# Engineering an antibody Fv against a GNAT acetyltransferase

The target was an acetyltransferase (GNAT) domain protein from Pseudomonadota.

Target sequence: MLRALIERARLQQVHVLVGGIDATNAGSVALHRKLGFLHAGTITQAGFKFGRWLDLAFYQLTLDTPLRPVDG

Starting Fv: VH: QVQLVQSGAEVKKPGSSVKVSCKASGGTFRVHTIGWVRQAPGQGLEWVGSVFPPLGTRNYARKFQGRVTITADKSSNIAYMELTSLRFEDTAVYYCARATLLSLGDDGWAIGFAGDVWGQGTTVTVSS VL: QSALTQPPSASGSPGQSVTISCTGTYNDVVDYDYVSWYQQHAGKVPKLMIFEVSKRPSGVPDRFSGSKSGNTASLTVSGLQAEDEADYYCSSSDIVTQKAVFGGGTKLTVL

This is the structural model for those sequences.
């Protein structure tokens, strides 16, 4: 799933792809780092799943697209 | 019981700018996308753009690119939309809306826009 | 000119079901996993009825349901009531670009 989102981001000429995960999910953190994501921030008690509040860690991947960026 | 309270109605001349504010009361923008949606008289809803205040990321509809700036101040819980070079067709009610994070698989979260709390709207009239 | 196409109107009698379609076009910012539906009564602000295709926010009755098939999302209102008479908008949120788009709206009449 995550690799498919990266490919979609390149095709759509996106420069930065962002996703949030449970900060305590070591497997998900490791996967994001393996794929080149960098930690962008953690927000305490920011998500609610499994009947409890979760700290959300946001990760971003900077892509080489668009090849000809313009002022935004 | 979050409420979004927007600034008051504006009457503007063509070529000028407008800046509309949107303040959360009874809640915060900690992990919420703040979007701006307009509705011209007798017309449908049109997404203008959004900001995700925790990371400062901003995205705009193509037709507004270069004319719109959407910002948020996390410390005051106020978001702003500024639209420049106003035209008669920019006459509309401008809504702000807050959206929670969307699901990404079983254990992830995505930034997007499904507005679950809406401001009361701000009427912007562009008239000579 | 909307990226999402809805019929301009729909109607049903009290107690019946009505389905409103929302179909994406080829070149638009459309993500069929992240379709929302909004209800708007005349003179009122929009209200979120469905998000992520089929999820209901707290307080939305279960007679409002959402689904998708291919490039078409659908809102079904069962047990139709007079207060369901409103405009209904679909919307798609693209989680990669973080952009969104609305359909043109459907006026639902309760006969």
């Amino acid at each position: 799933m995550l690799r498919a989102l990266i490919e979609r981001a390149r095709l759509q000429q996106v420069h930065v792809l962002v996703g949030g995960i449970d900060a305590t999910n070591a497997g998900s953190v490791a996967l994001h780092r393996k794929l080149g994501f960098l930690h962008a921030g953690t927000i305490t008690q920011a998500g609610f799943k499994f009947g409890r509040w979760l700290d959300l860690a946001f990760y971003q991947l900077t892509l080489d697209t668009p090849l000809r960026p313009v002022d935004g | 019981q979050v409420q979004l309270v927007q600034s008051g109605a504006e009457v503007k001349k063509p070529g000028s700018s407008v800046k509309v504010s949107c303040k959360a009361s009874g809640g915060t923008f900690r992990v919420h996308t703040i979007g701006w949606v307009r509705q011209a008289p007798g017309q449908g809803l049109e997404w203008v753009g959004s900001v995700f205040p925790p990371l400062g990321t901003r995205n705009y509809a193509r037709k507004f690119q270069g004319r719109v700036t959407i910002t948020a101040d996390k410390s005051s819980n106020i978001a702003y939309m500024e639209l420049t070079s106003l035209r008669f067709e920019d006459t509309a009610v401008y809504y702000c809306a807050r959206a929670t994070l969307l699901s990404l698989g079983d254990d992830g979260w995505a930034i997007g826009f499904a507005g679950d709390v809406w401001g009361q709207g701000t009427t912007v009239t562009v008239s000579s | 000119q909307s990226a999402l196409t809805q019929p301009p109107s729909a109607s049903g009698s009290p107690g019946q079901s009505v389905t409103i379609s929302c179909t994406g076009t080829y070149n638009d910012v459309v993500d069929y996993d992240y379709v929302s539906w909004y209800q708007q009564h005349a003179g009122k602000v929009p209200k979120l009825m469905i998000f992520e295709v089929s999820k209901r926010p707290s307080g939305v009755p279960d007679r409002f349901s959402g689904s998708k098939s291919g490039n078409t999302a659908s809102l079904t209102v069962s047990g139709l009531q007079a207060e369901d008479e409103a405009d209904y908008y679909c919307s798609s949120s693209d989680i990669v670009t973080q952009k969104a788009v609305f359909g043109g709206g459907t006026k639902l009449t309760v006969l």

Numbering is sequential along each chain, and antibody residues are marked heavy or light. In the starting complex, the heavy loops covered a hydrophobic strand surface around target V18, I43 and F58 and reached target K49. The light loops met the helix bearing target R8 and Q12.

All structures and binding changes were computed predictions, not laboratory measurements. Each candidate was made from the best design so far, called the working design, and compared with it.

## 1. Light Y32→F

The light Y32→F variant showed poorer predicted binding. The tyrosine had no stable target contact, yet without its hydroxyl the complex could not be modelled reliably. The contacts offered no explanation, and tyrosine stayed.

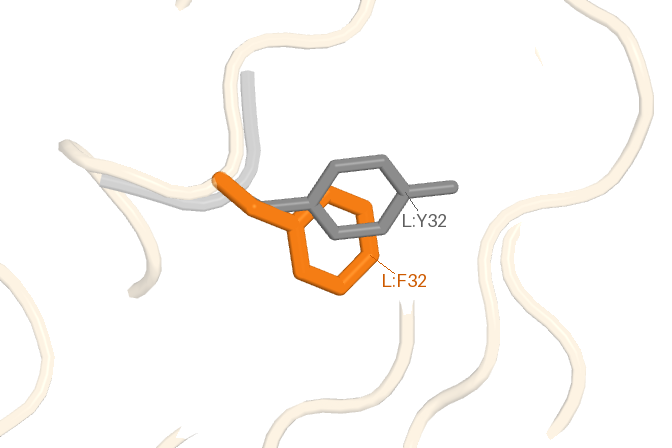
Light Y32→F, old side chain gray and new orange, with no target residue (blue in close-ups) near enough to draw. Throughout, dashed lines are the polar contacts of just the one model drawn; some don't hold up in repeat predictions, and the text doesn't count them.

## 2. Heavy T57→Y

Against the working design, heavy T57→Y was predicted to bind far better. Threonine had made no lasting contact, whereas tyrosine lay against target V18 and hydrogen-bonded to target Q60. The longer side chain probably bridged a gap, offering a ring to the hydrophobic valine and a hydroxyl to the polar glutamine. This became the working design.

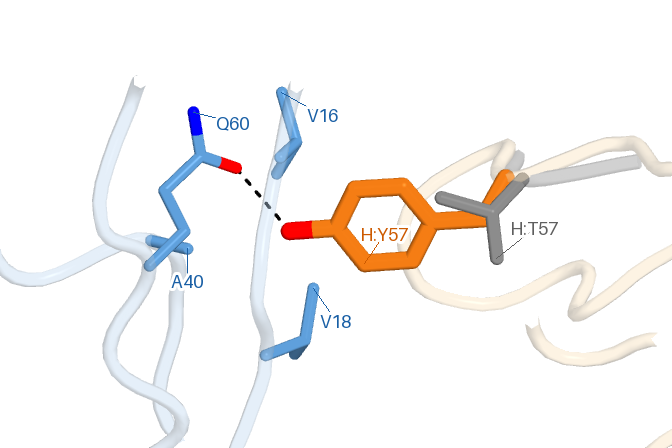
Heavy T57→Y with target V16, V18, A40 and Q60.

## 3. Heavy F52→V

With heavy F52→V, predicted binding deteriorated sharply. Phenylalanine had rested against target F58, while the valine variant had no dependable binding pose. A short, branched side chain probably could not replace the contact between aromatic rings, and phenylalanine was retained.

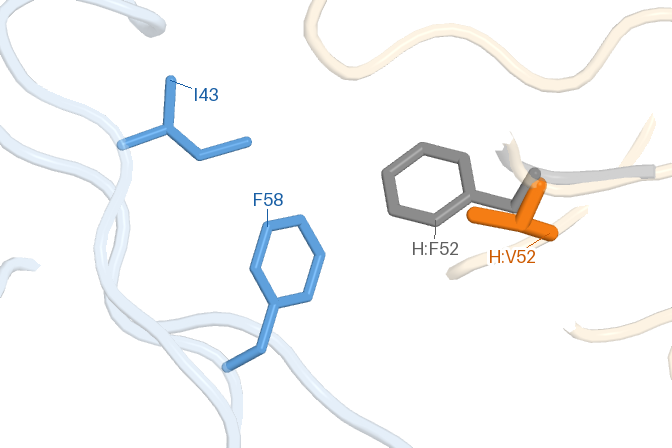
Heavy F52→V with target I43 and F58.

## 4. Heavy G108→E, heavy W109→F and light V30→T

This variant showed better predicted binding. Heavy E108 made a backbone hydrogen bond to target K49, which glycine had only grazed. Heavy F109 kept tryptophan's backbone bond to target G20 and its packing against target G47, K49 and L56, but gave up target I21 and L54. Light T30 newly brushed target R8.

Nearby, heavy S103 and L104 gained hydrogen bonds to target K49, and heavy D107 paired backbones with target D22. The loop may have seated better, although no single substitution could be credited. All three were carried forward.

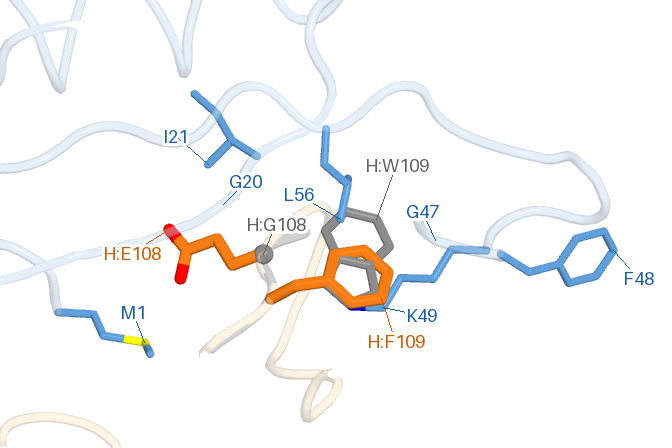
Heavy W109→F and G108→E with target residues including G20, G47, K49 and L56.

## 5. Heavy D106→Y

Relative to the working design, heavy D106→Y was predicted to bind worse. Tyrosine kept the backbone bond to target K49 and added packing against target F50. However, heavy D107 lost hydrogen bonds to target D22 and S28, and its negative charge approached that of target D22. These costs may have outweighed the new packing, and aspartate stayed.

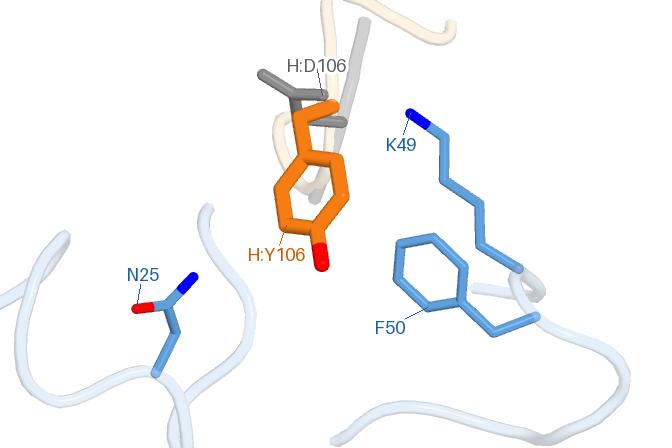
Heavy D106→Y with target N25, K49 and F50.

## 6. Heavy Y57→T

With the reversion heavy Y57→T, predicted binding fell steeply. Packing against target V18 and Q60 vanished, as did the hydrogen bond to the latter. This supported the reading of candidate 2, and tyrosine was kept.

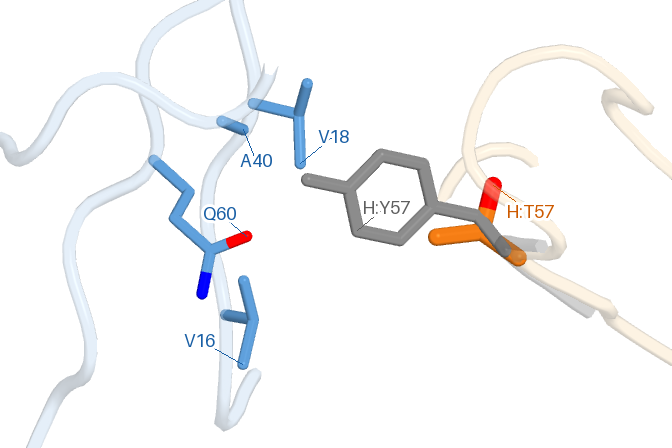
Heavy Y57→T with target V16, V18, A40 and Q60.

## 7. Light Y32→F

Made from the newer working design, the light Y32→F variant again showed poorer predicted binding and was discarded. Neither ring contacted the target consistently, but heavy S103 and L104 lost their bonds to target K49. Any role for the hydroxyl appeared indirect.

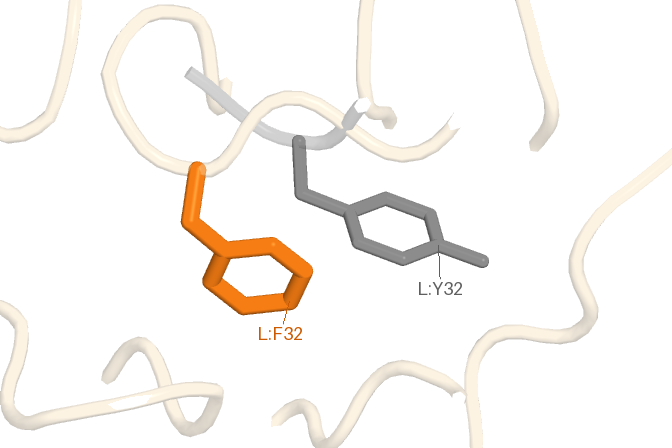
Light Y32→F, with no target residue near enough to draw.

## 8. Heavy V31→L, Y57→L and E108→S

Compared with the working design, this candidate was predicted to bind far worse and was dropped. The original residues had engaged target I43 and A46, V18 and Q60, and K49, respectively, and no reliable pose emerged without them. Losing heavy Y57 was a plausible cause, given candidate 6, but the three effects could not be separated.

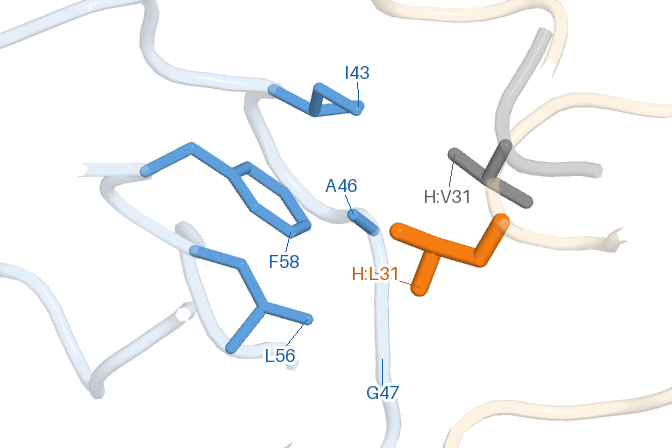
Heavy V31→L with target I43, A46, G47, L56 and F58.

## 9. Heavy L55→M, heavy D106→W and light D28→G

With these substitutions, predicted binding deteriorated. Heavy M55 extended leucine's contact with target F58 to target G41 and I43, and heavy W106 reached target F50. Meanwhile, light G28 lost aspartate's faint contact with target R8, and heavy E108 lost its bond to target K49. The extra packing apparently did not compensate, and none was kept.

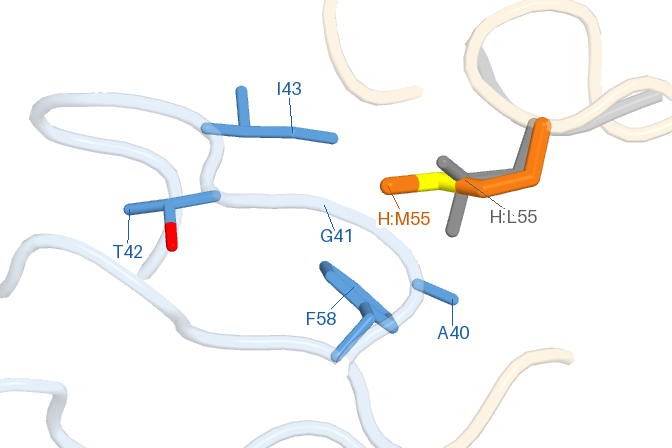
Heavy L55→M with target A40, G41, T42, I43 and F58.

## 10. Heavy V31→I, heavy L55→F and light V30's replacement T30→E

This variant showed weaker predicted binding and was set aside. Heavy I31 preserved the contacts with target I43 and A46, while light E30 lost touch with target R8 despite their opposite charges. Heavy F55 spread across target A40, G41, I43 and F58, but heavy F52 lost target I43. Crowding between the two phenylalanines was one possible cause.

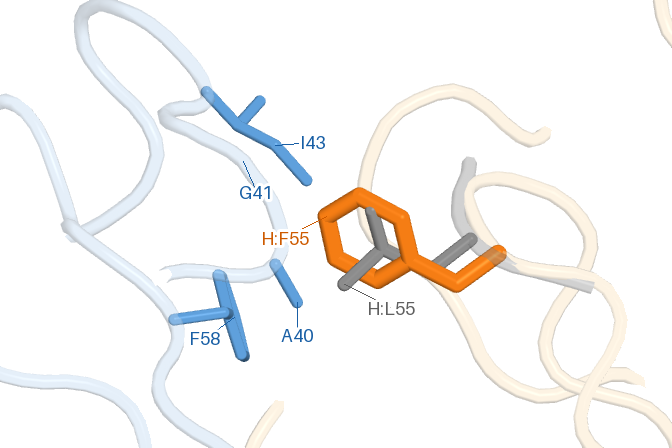
Heavy L55→F with target A40, G41, I43 and F58.

## 11. Heavy G105→S

Against the working design, heavy G105→S was modelled as a worse binder. Serine turned a glancing contact with target K49 into a backbone hydrogen bond, but heavy L104 and D106 lost theirs, and heavy D107 lost a bond to target D22. One new bond seemed to cost several others, so glycine stayed.

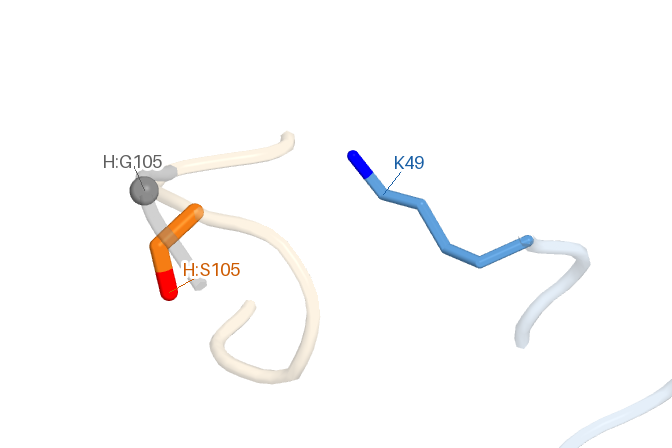
Heavy G105→S with target K49.

## 12. Heavy G105→D

With heavy G105→D, predicted binding improved. Like glycine, aspartate only skimmed target K49, and light V96 lost contact with target L17, so the contacts did not explain the gain. Attraction to the positive lysine, which neutral serine could not offer in the same way, may have helped. This became the working design.

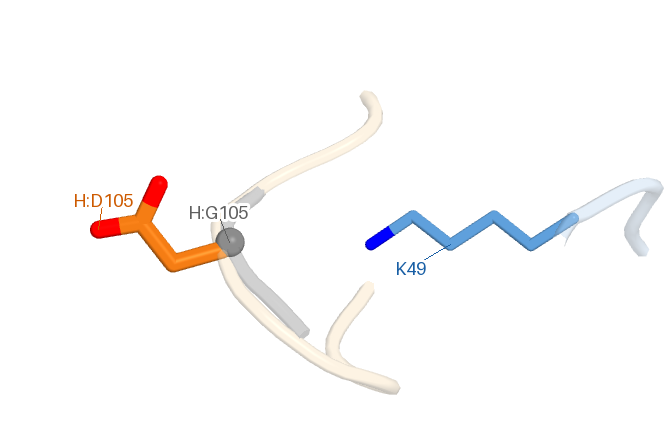
Heavy G105→D with target K49.

## 13. Heavy D105→N, heavy D107→T and light V29→T

This variant showed much poorer predicted binding and was rejected. Heavy N105 gained a backbone bond to target K49, but heavy L104, D106 and E108 lost theirs. Heavy T107 kept the backbone pairing with target D22 while losing aspartate's side-chain bond to it and its packing against target N25. Light T29 gained contact with target R8. Removing two negative charges may have unsettled the heavy loop, although neither change was tested alone.

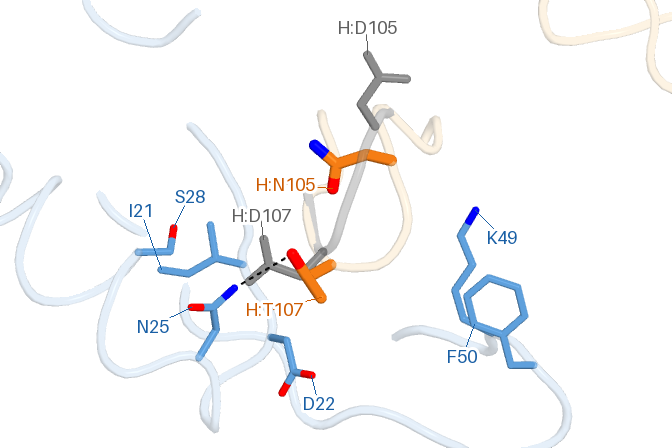
Heavy D107→T and D105→N with target residues including D22, N25 and K49.

## 14. Heavy L101→V

Heavy L101→V was predicted to bind about as well as the working design. Leucine had packed against target F58, whereas valine only grazed target A46, L56 and F58. A smaller hydrophobic residue seemed tolerable, but without a clear gain leucine stayed.

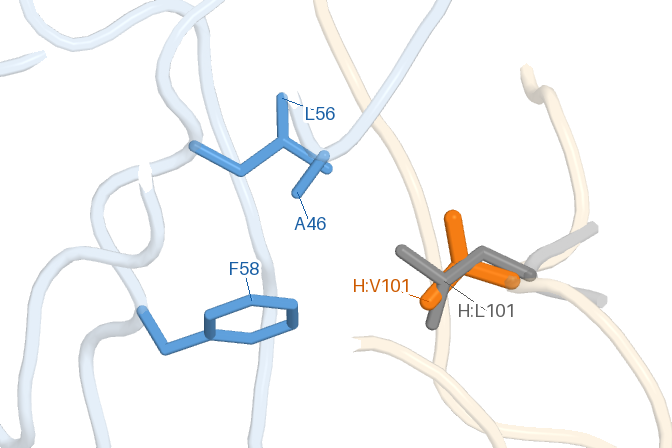
Heavy L101→V with target A46, L56 and F58.

## 15. Heavy L101→Q

With heavy L101→Q, predicted binding deteriorated greatly. Glutamine exchanged the packing against target F58 for a hydrogen bond to the backbone of target A46, and other heavy residues lost contacts with target I43, K49 and D22. Since valine was tolerated, the likely problem was a polar amide in hydrophobic surroundings. Leucine was retained.

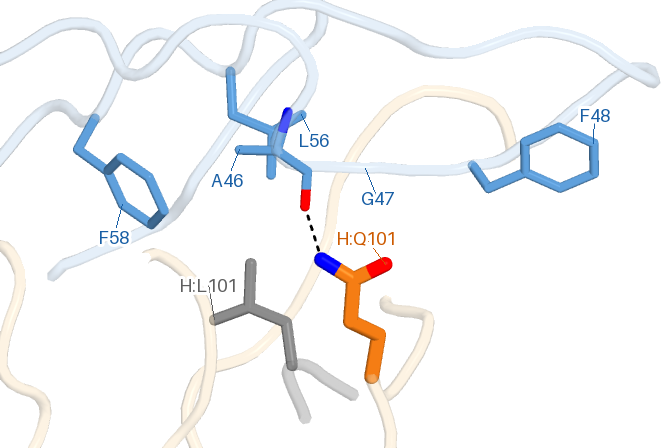
Heavy L101→Q with target A46, G47, F48, L56 and F58.

## The final design

Candidate 12 was the best overall, with far better predicted binding than the start. It carried heavy T57→Y, G105→D, G108→E and W109→F, plus light V30→T.

Final Fv: VH: QVQLVQSGAEVKKPGSSVKVSCKASGGTFRVHTIGWVRQAPGQGLEWVGSVFPPLGYRNYARKFQGRVTITADKSSNIAYMELTSLRFEDTAVYYCARATLLSLDDDEFAIGFAGDVWGQGTTVTVSS VL: QSALTQPPSASGSPGQSVTISCTGTYNDVTDYDYVSWYQQHAGKVPKLMIFEVSKRPSGVPDRFSGSKSGNTASLTVSGLQAEDEADYYCSSSDIVTQKAVFGGGTKLTVL

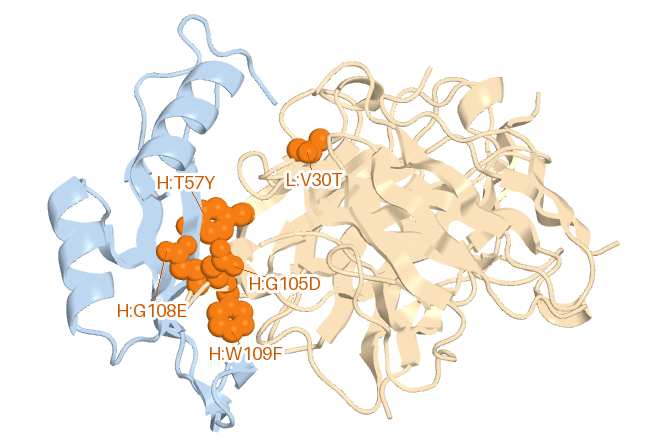
The final complex, target pale blue and binder pale orange, with substituted side chains as orange spheres.

## What the target wanted

On the target strands, the predictions favored tyrosine at heavy 57 to reach target V18 and Q60, with an aromatic ring at heavy 52 and an aliphatic side chain at heavy 101 beside target F58. They also favored an acidic loop at heavy 105–108, with backbone bonds to target K49 and D22, followed by an aromatic residue at heavy 109. On the target helix, light D94, never varied, formed a salt bridge with target R8, and light Y32 lay against target L5 and R8 in the final model.

The predictions argued against shrinking heavy 52 or 57, making heavy 101 polar, or removing the hydroxyl of light Y32. Bulkier residues at heavy 106, or at heavy 55 in combined substitutions, added contacts, yet those candidates had poorer predicted binding.